# Reading a binder interface on MOB kinase activator-like 1 A

The target is MOB kinase activator-like 1 A from Tritrichomonadida; the sequence shown may be one domain of it.

Target sequence: MAPKRRTKNAVMTVMCDKTAKILVKKYSRLENVKGDHLDIDYEKITMEKPANLTNDDWLIVTLVDFLHRVELLYSSCSLFCTSDTCPMFNAGPHYKYFWDDSDSPTPIQVSAPEYFSYLKRFIKRNLQDPNIIPGKSGEKLNEDALSTLKMCYRRLFRILAHLYVCHFQNISSIQEPNVVEIMNTILTHYTKFALAQGMIDLPDLEMLSPVFAAINKDSGNPLCPVYENVKSQ

Starting binder, a minibinder of 73 residues: MDDIDIEDLEEMFEEIKYYAKENGIYLPFLEDAVENLLKELKEKGDVDEEIKEQILQLFMYAASFIDFLASDD

Every structure here, and every verdict on binding, comes from a structure prediction model's calculations and not from a lab bench.

## The binder's first residue and the loop before helix 2

The binder opens with M1, in a loop, where its side chain rests against the target's I40. Would one anticipate the M1->S variant to bind the target less well than the starting design?

No; better binding is predicted, and S1 is carried forward. S1 has no steady contact with the target, and the binder settles into a shifted pose. The binder's Y26 now reaches the target's Q128 and P130, while M12 loses I22 and E15 loses its hydrogen bond to the backbone of C16. This mix of gains and losses doesn't clearly explain the improvement, though it suggests that the M1 contact was dispensable.

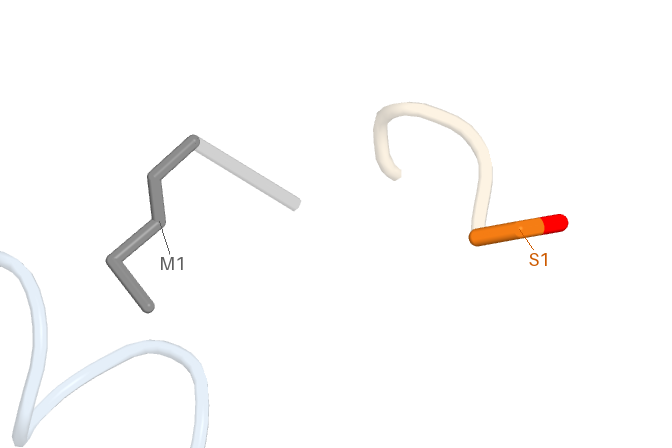
M1->S, with the old side chain in gray, the new one in orange and the old binder laid onto the new pose; no target residue is close enough to be drawn in the blue used for the target. The close-ups each come from a single predicted structure, whose polar contacts are dashed; the description keeps to bonds found in a majority of the models.

Next comes I25, in the loop between helices 1 and 2, close to the target's Q128 but without a firm contact. Where does the I25->N candidate land relative to the best design so far?

Below it, by prediction, so I25 stays. N25 sits near Q128 much as I25 did. The visible losses are next door: the binder's Y26 gives up hydrogen bonds to Q128 and to the backbone of I133 and G135. Perhaps the polar side chain disturbs this loop, but its own contacts don't show how.

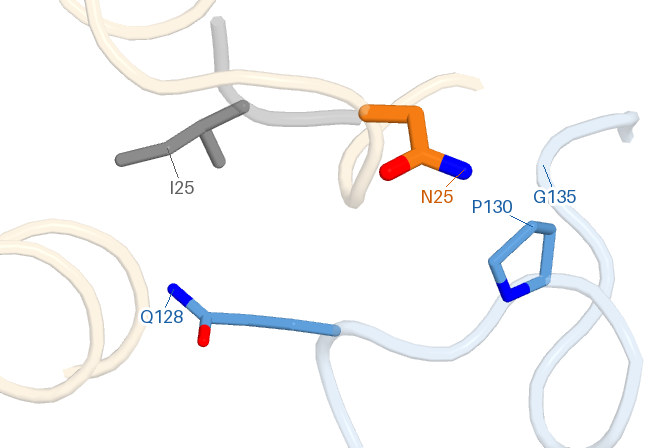
I25->N, with the old binder laid onto the new pose and the target's Q128, P130 and G135 drawn.

At the start of helix 2, the binder's P28 lies against the target's I133. I'm tempted to drop P28->Q from the panel. Would that mean missing a better binder?

No, drop it; predicted binding declines, and P28 is kept. Q28 hovers near the target's G135, K136 and S137 without settling on any of them, and the pose shifts. A likely reason is that a polar side chain is a poor replacement for a nonpolar one beside greasy I133.

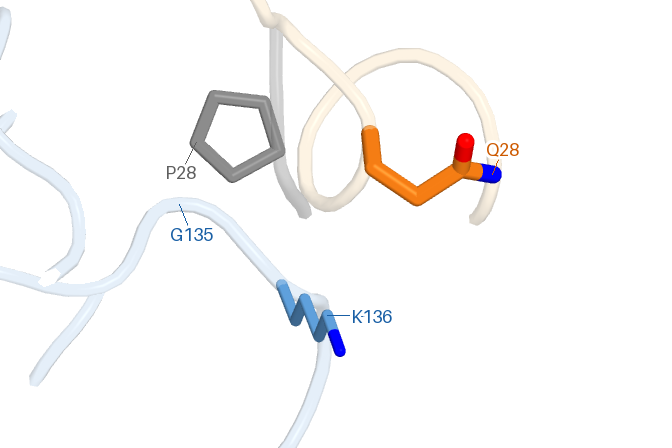
P28->Q, with the old binder laid onto the new pose and the target's G135 and K136 drawn.

## Side chains from all three helices

On helix 3, the binder's L56 sits against the target's I22. Can you tell me, please, whether binding to the target gets worse or better with the L56->N candidate?

Worse, most likely, according to the prediction, so L56 remains. N56 is still near I22 but no longer makes a solid contact. The probable cause is polarity: an amide gains little from a greasy isoleucine. New contacts elsewhere, including a hydrogen bond from the binder's Q54 to the backbone of A51, don't make up for it.

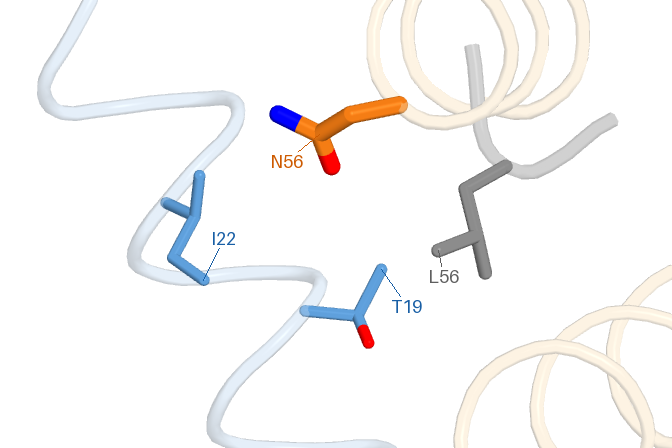
L56->N, with the target's T19 and I22 drawn.

F29, on helix 2, touches six target residues: L53, D57, I60, V61, I133 and S137. If the binder carried F29->I, would its binding to the target get stronger?

No, it would weaken instead, and by a large predicted margin. The best design so far keeps F29. Of those six contacts, I29 holds only the one with D57. Isoleucine is greasy too, but it is smaller and has no aromatic ring, so it probably fills this site poorly.

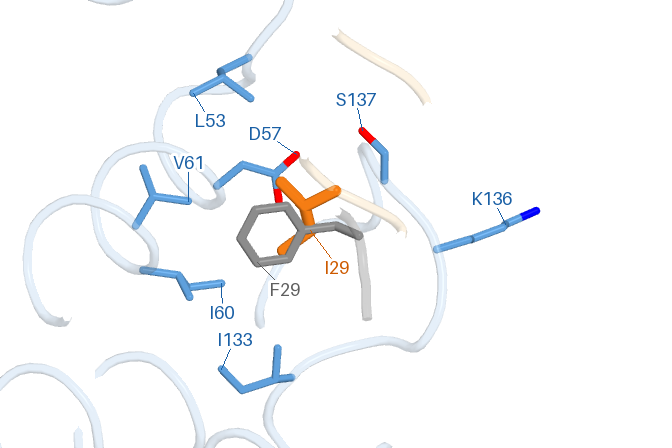
F29->I, with the target's L53, D57, I60, V61, I133, K136 and S137 drawn.

The binder's I16, on helix 1, rests against the target's M15. Would one anticipate the I16->V variant to bind the target less well than the best design so far?

Yes, weaker binding is predicted, and I16 stays. V16 still touches M15, so the direct contact doesn't account for the drop. Valine is slightly smaller, which may matter, but the binder's Y26 also loses Q128 and P130, and the two effects can't be separated here.

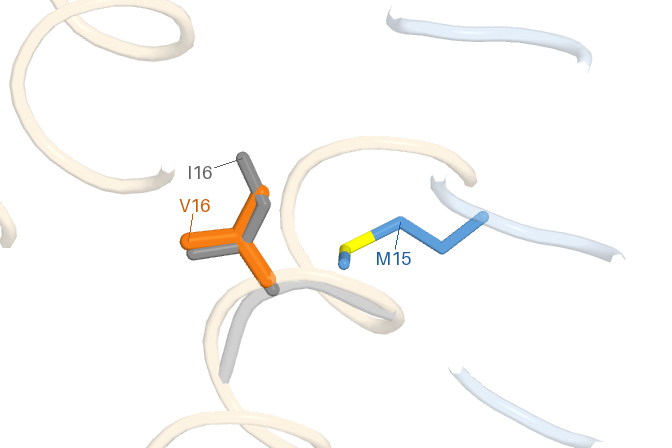
I16->V, with the old binder laid onto the new pose and the target's M15 drawn.

Back to F29 and its six contacts, this time with a different greasy replacement. Where does the F29->L candidate land relative to the best design so far?

Far below it, by prediction, so F29 is retained again. The model doesn't settle on a reliable pose, which leaves no new contacts to interpret. Leucine and isoleucine both lack the ring and both fail badly in the predictions, which supports the idea that this site needs an aromatic side chain.

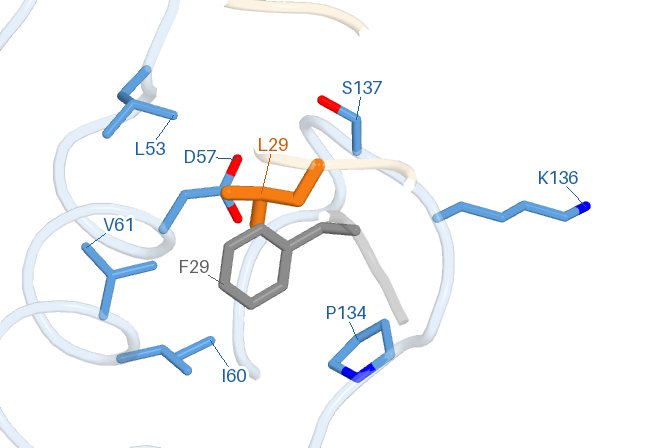
F29->L, with the target's L53, D57, I60, V61, P134, K136 and S137 drawn.

## Around the target's P50, A51 and N52

Further along helix 2, the binder's L37 leans on the target's N52. I'm tempted to drop L37->N from the panel. Would that mean missing a better binder?

Yes, keep it; it is predicted to bind better, and N37 joins the best design so far. Its side chain hydrogen-bonds to N52 and to the backbone of A51. The likely reason is matched polarity: an amide can bond with this loop where leucine can't. Nearby, the binder's D32 and E40 gain hydrogen bonds to S137 and N52. Y26 loses Q128 and P130 here too, so losing those contacts needn't mean weaker predicted binding.

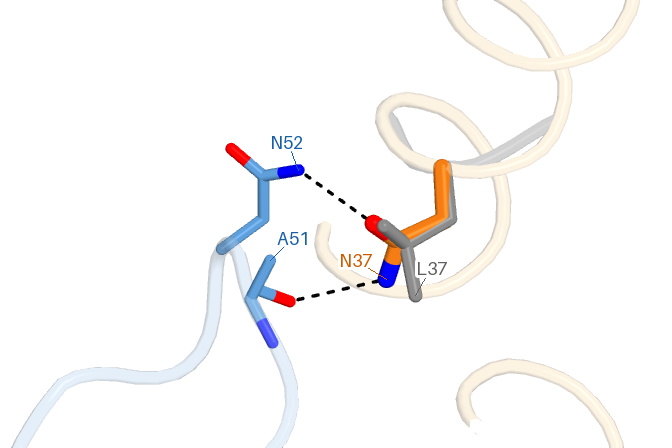
L37->N, with the old binder laid onto the new pose and the target's A51 and N52 drawn.

Three binder positions now change together. N36 touches the target's N52, Q54 touches P50 and hydrogen-bonds to the backbone of A51, and Q57 touches P50. Can you tell me, please, whether binding to the target gets worse or better with the N36->K + Q54->D + Q57->T candidate?

Better, most likely, by prediction, and all three are carried forward. K36, D54 and T57 keep the contacts of the residues they replace, and the binder's N37 also settles against N52. Contacts this similar don't explain the gain, and nothing shows which substitution matters.

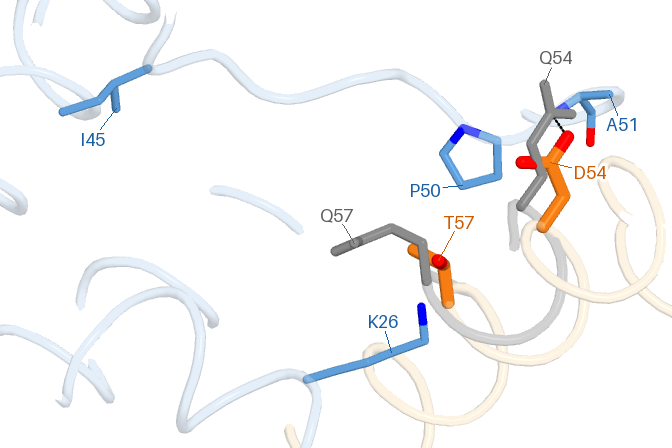
Q54->D and Q57->T, with the target's K26, I45, P50 and A51 drawn.

## Helix 1, helix 3 and the target's V61

The binder's F13, on helix 1, has no steady contact with the target. If the binder carried F13->A, would its binding to the target get stronger?

No, it would weaken instead, and the predicted drop is large. F13 stays. A13 doesn't touch the target either, yet the binder's D8 loses its salt bridge with K18, Y19 loses V11 and M60 loses K26. One plausible reading is that bulky F13 supports the binder's own shape and so holds other residues in place.

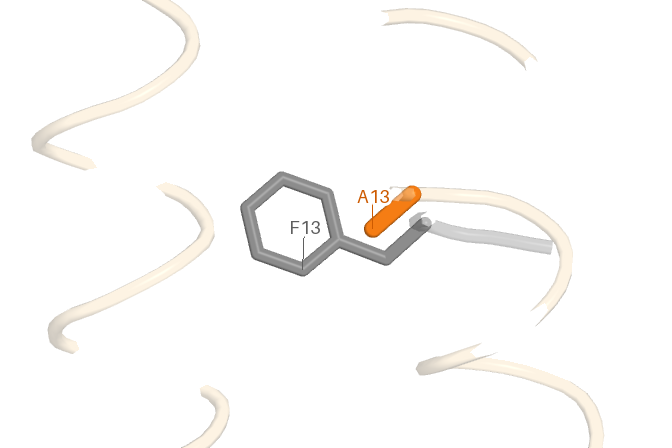
F13->A, with no target residue close enough to be drawn.

On helix 3, the binder's S64 is near the target's V64 without a firm contact, while its neighbor F65 lies against I60, V61, V64 and L127. Would one anticipate the S64->N + F65->M variant to bind the target less well than the best design so far?

No; better binding is predicted, and both substitutions are kept. N64 hydrogen-bonds to the target's Y27 and D65. M65 keeps I60, V61 and V64 but loses L127. The new hydrogen bonds may well help, but the pair was only tried together, so neither substitution can claim the gain.

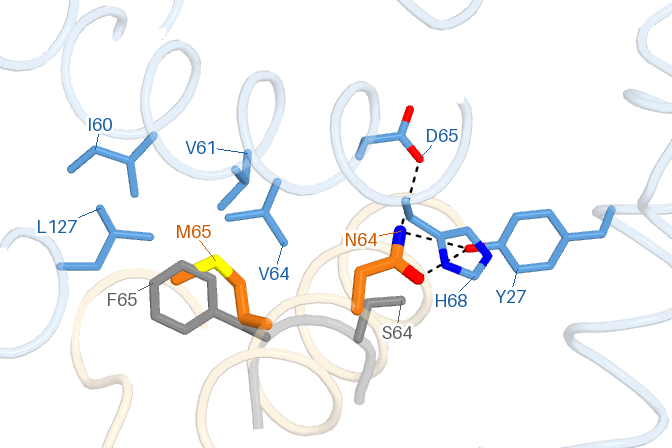
S64->N and F65->M, with the target's Y27, I60, V61, V64, D65, H68 and L127 drawn.

The binder's L30, on helix 2 beside F29, rests against the target's V61. Where does the L30->Q candidate land relative to the best design so far?

Far below it, by prediction, so L30 stays. Q30 drifts near N52 and S137 without a firm hold, and the pose shifts. The binder's F29 loses D57 and V61, and D32 loses its hydrogen bond to S137. Putting a polar side chain where a greasy one met V61 is the likely root of the trouble.

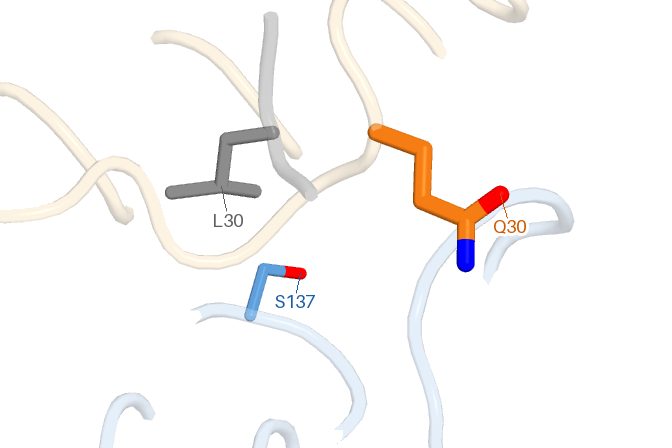
L30->Q, with the old binder laid onto the new pose and the target's S137 drawn.

## Around the target's Q128, P50 and K18

Near the end of helix 3, the binder's L69 sits against the target's Q128. I'm tempted to drop L69->Q from the panel. Would that mean missing a better binder?

No, drop it; predicted binding declines, and L69 is kept. Q69 lies near K124 but makes no firm contact. Leucine's nonpolar contact is probably worth more than the loose polar approach that replaces it. Farther away, the binder's E53 loses its salt bridge with R29.

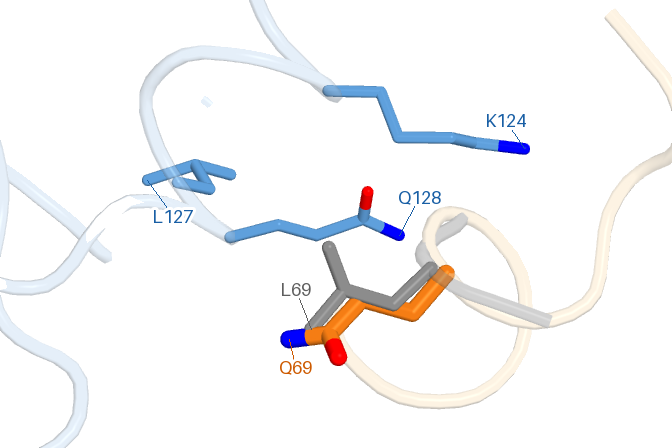
L69->Q, with the target's K124, L127 and Q128 drawn.

The binder's T57, introduced earlier, touches the target's P50. Can you tell me, please, whether binding to the target gets worse or better with the T57->K candidate?

Most likely neither: predicted binding is about the same, and T57 stays. K57 keeps P50 and adds a hydrogen bond to the backbone of E48. That gain may be offset by losses elsewhere, among them the salt bridge between the binder's E53 and R29.

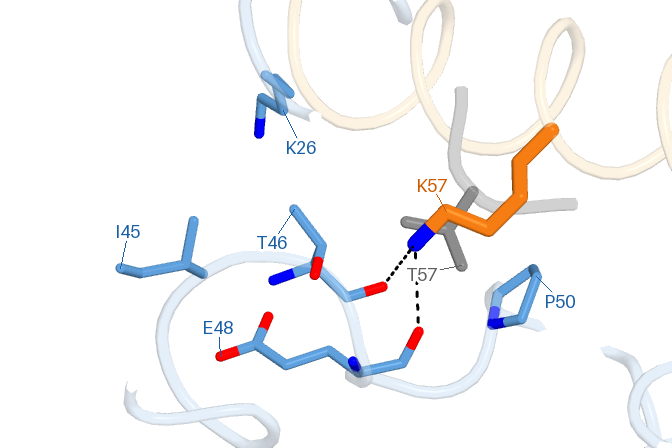
T57->K, with the target's K26, I45, T46, E48 and P50 drawn.

On helix 1, the binder's E11 touches the target's M15 and forms a salt bridge with K18. If the binder carried E11->M, would its binding to the target get stronger?

No, predicted binding would stay about the same, and E11 remains. M11 only comes near C16, and the salt bridge is gone. The binder's D8 still pairs with K18, which may be why losing E11's charge costs so little.

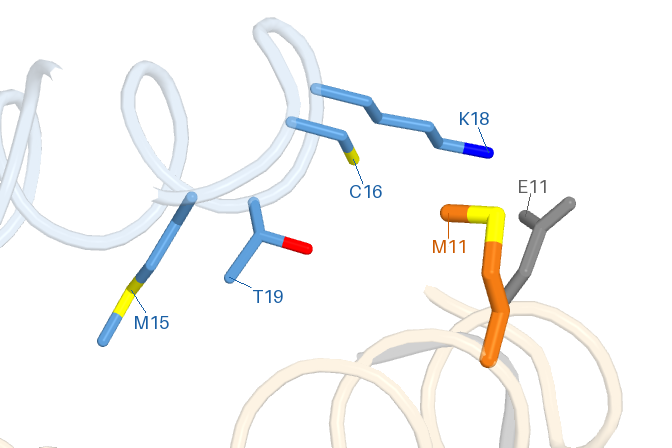
E11->M, with the target's M15, C16, K18 and T19 drawn.

## The best design overall

The best candidate carries M1->S, N36->K, L37->N, Q54->D, Q57->T, S64->N and F65->M, and is predicted to bind far better than the starting design.

Final binder sequence: SDDIDIEDLEEMFEEIKYYAKENGIYLPFLEDAVEKNLKELKEKGDVDEEIKEDILTLFMYAANMIDFLASDD

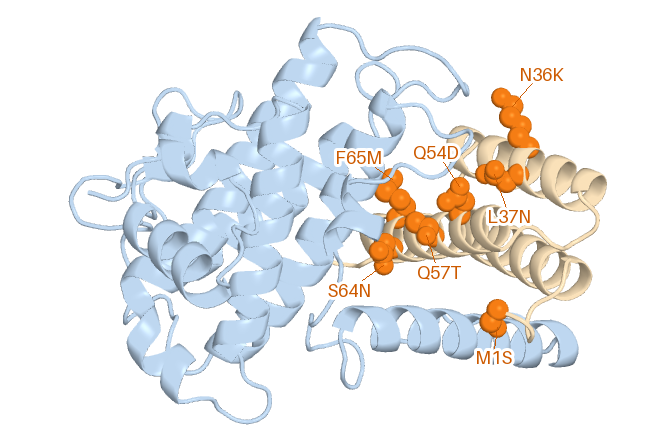
The whole final complex, with the target in pale blue, the binder in pale orange and the side chains that differ from the start as orange spheres.

## What this target wants from a binder

The predictions favor a greasy center on helix 2. Position 29 calls for an aromatic side chain, since both smaller greasy replacements fail badly, and position 30 should stay nonpolar against the target's V61. Helix 3 adds nonpolar contacts through L56 and L69. Glutamine or asparagine is best avoided at these sites, and P28 and I25 are also better left alone.

Around the target's A51 and N52 the preference reverses: asparagine at position 37 is favored over leucine. K36, D54 and T57 suit the same region as a group, though their separate worth is unknown. So is that of N64 and M65, where hydrogen bonds to Y27 and D65 accompany nonpolar contacts with I60, V61 and V64.

Some positions look forgiving. M1 can give way to serine, T57 and lysine perform alike, and E11 can become methionine at little predicted cost. By contrast, F13 is worth keeping although it never touches the target, and even trimming I16 to valine is predicted to hurt.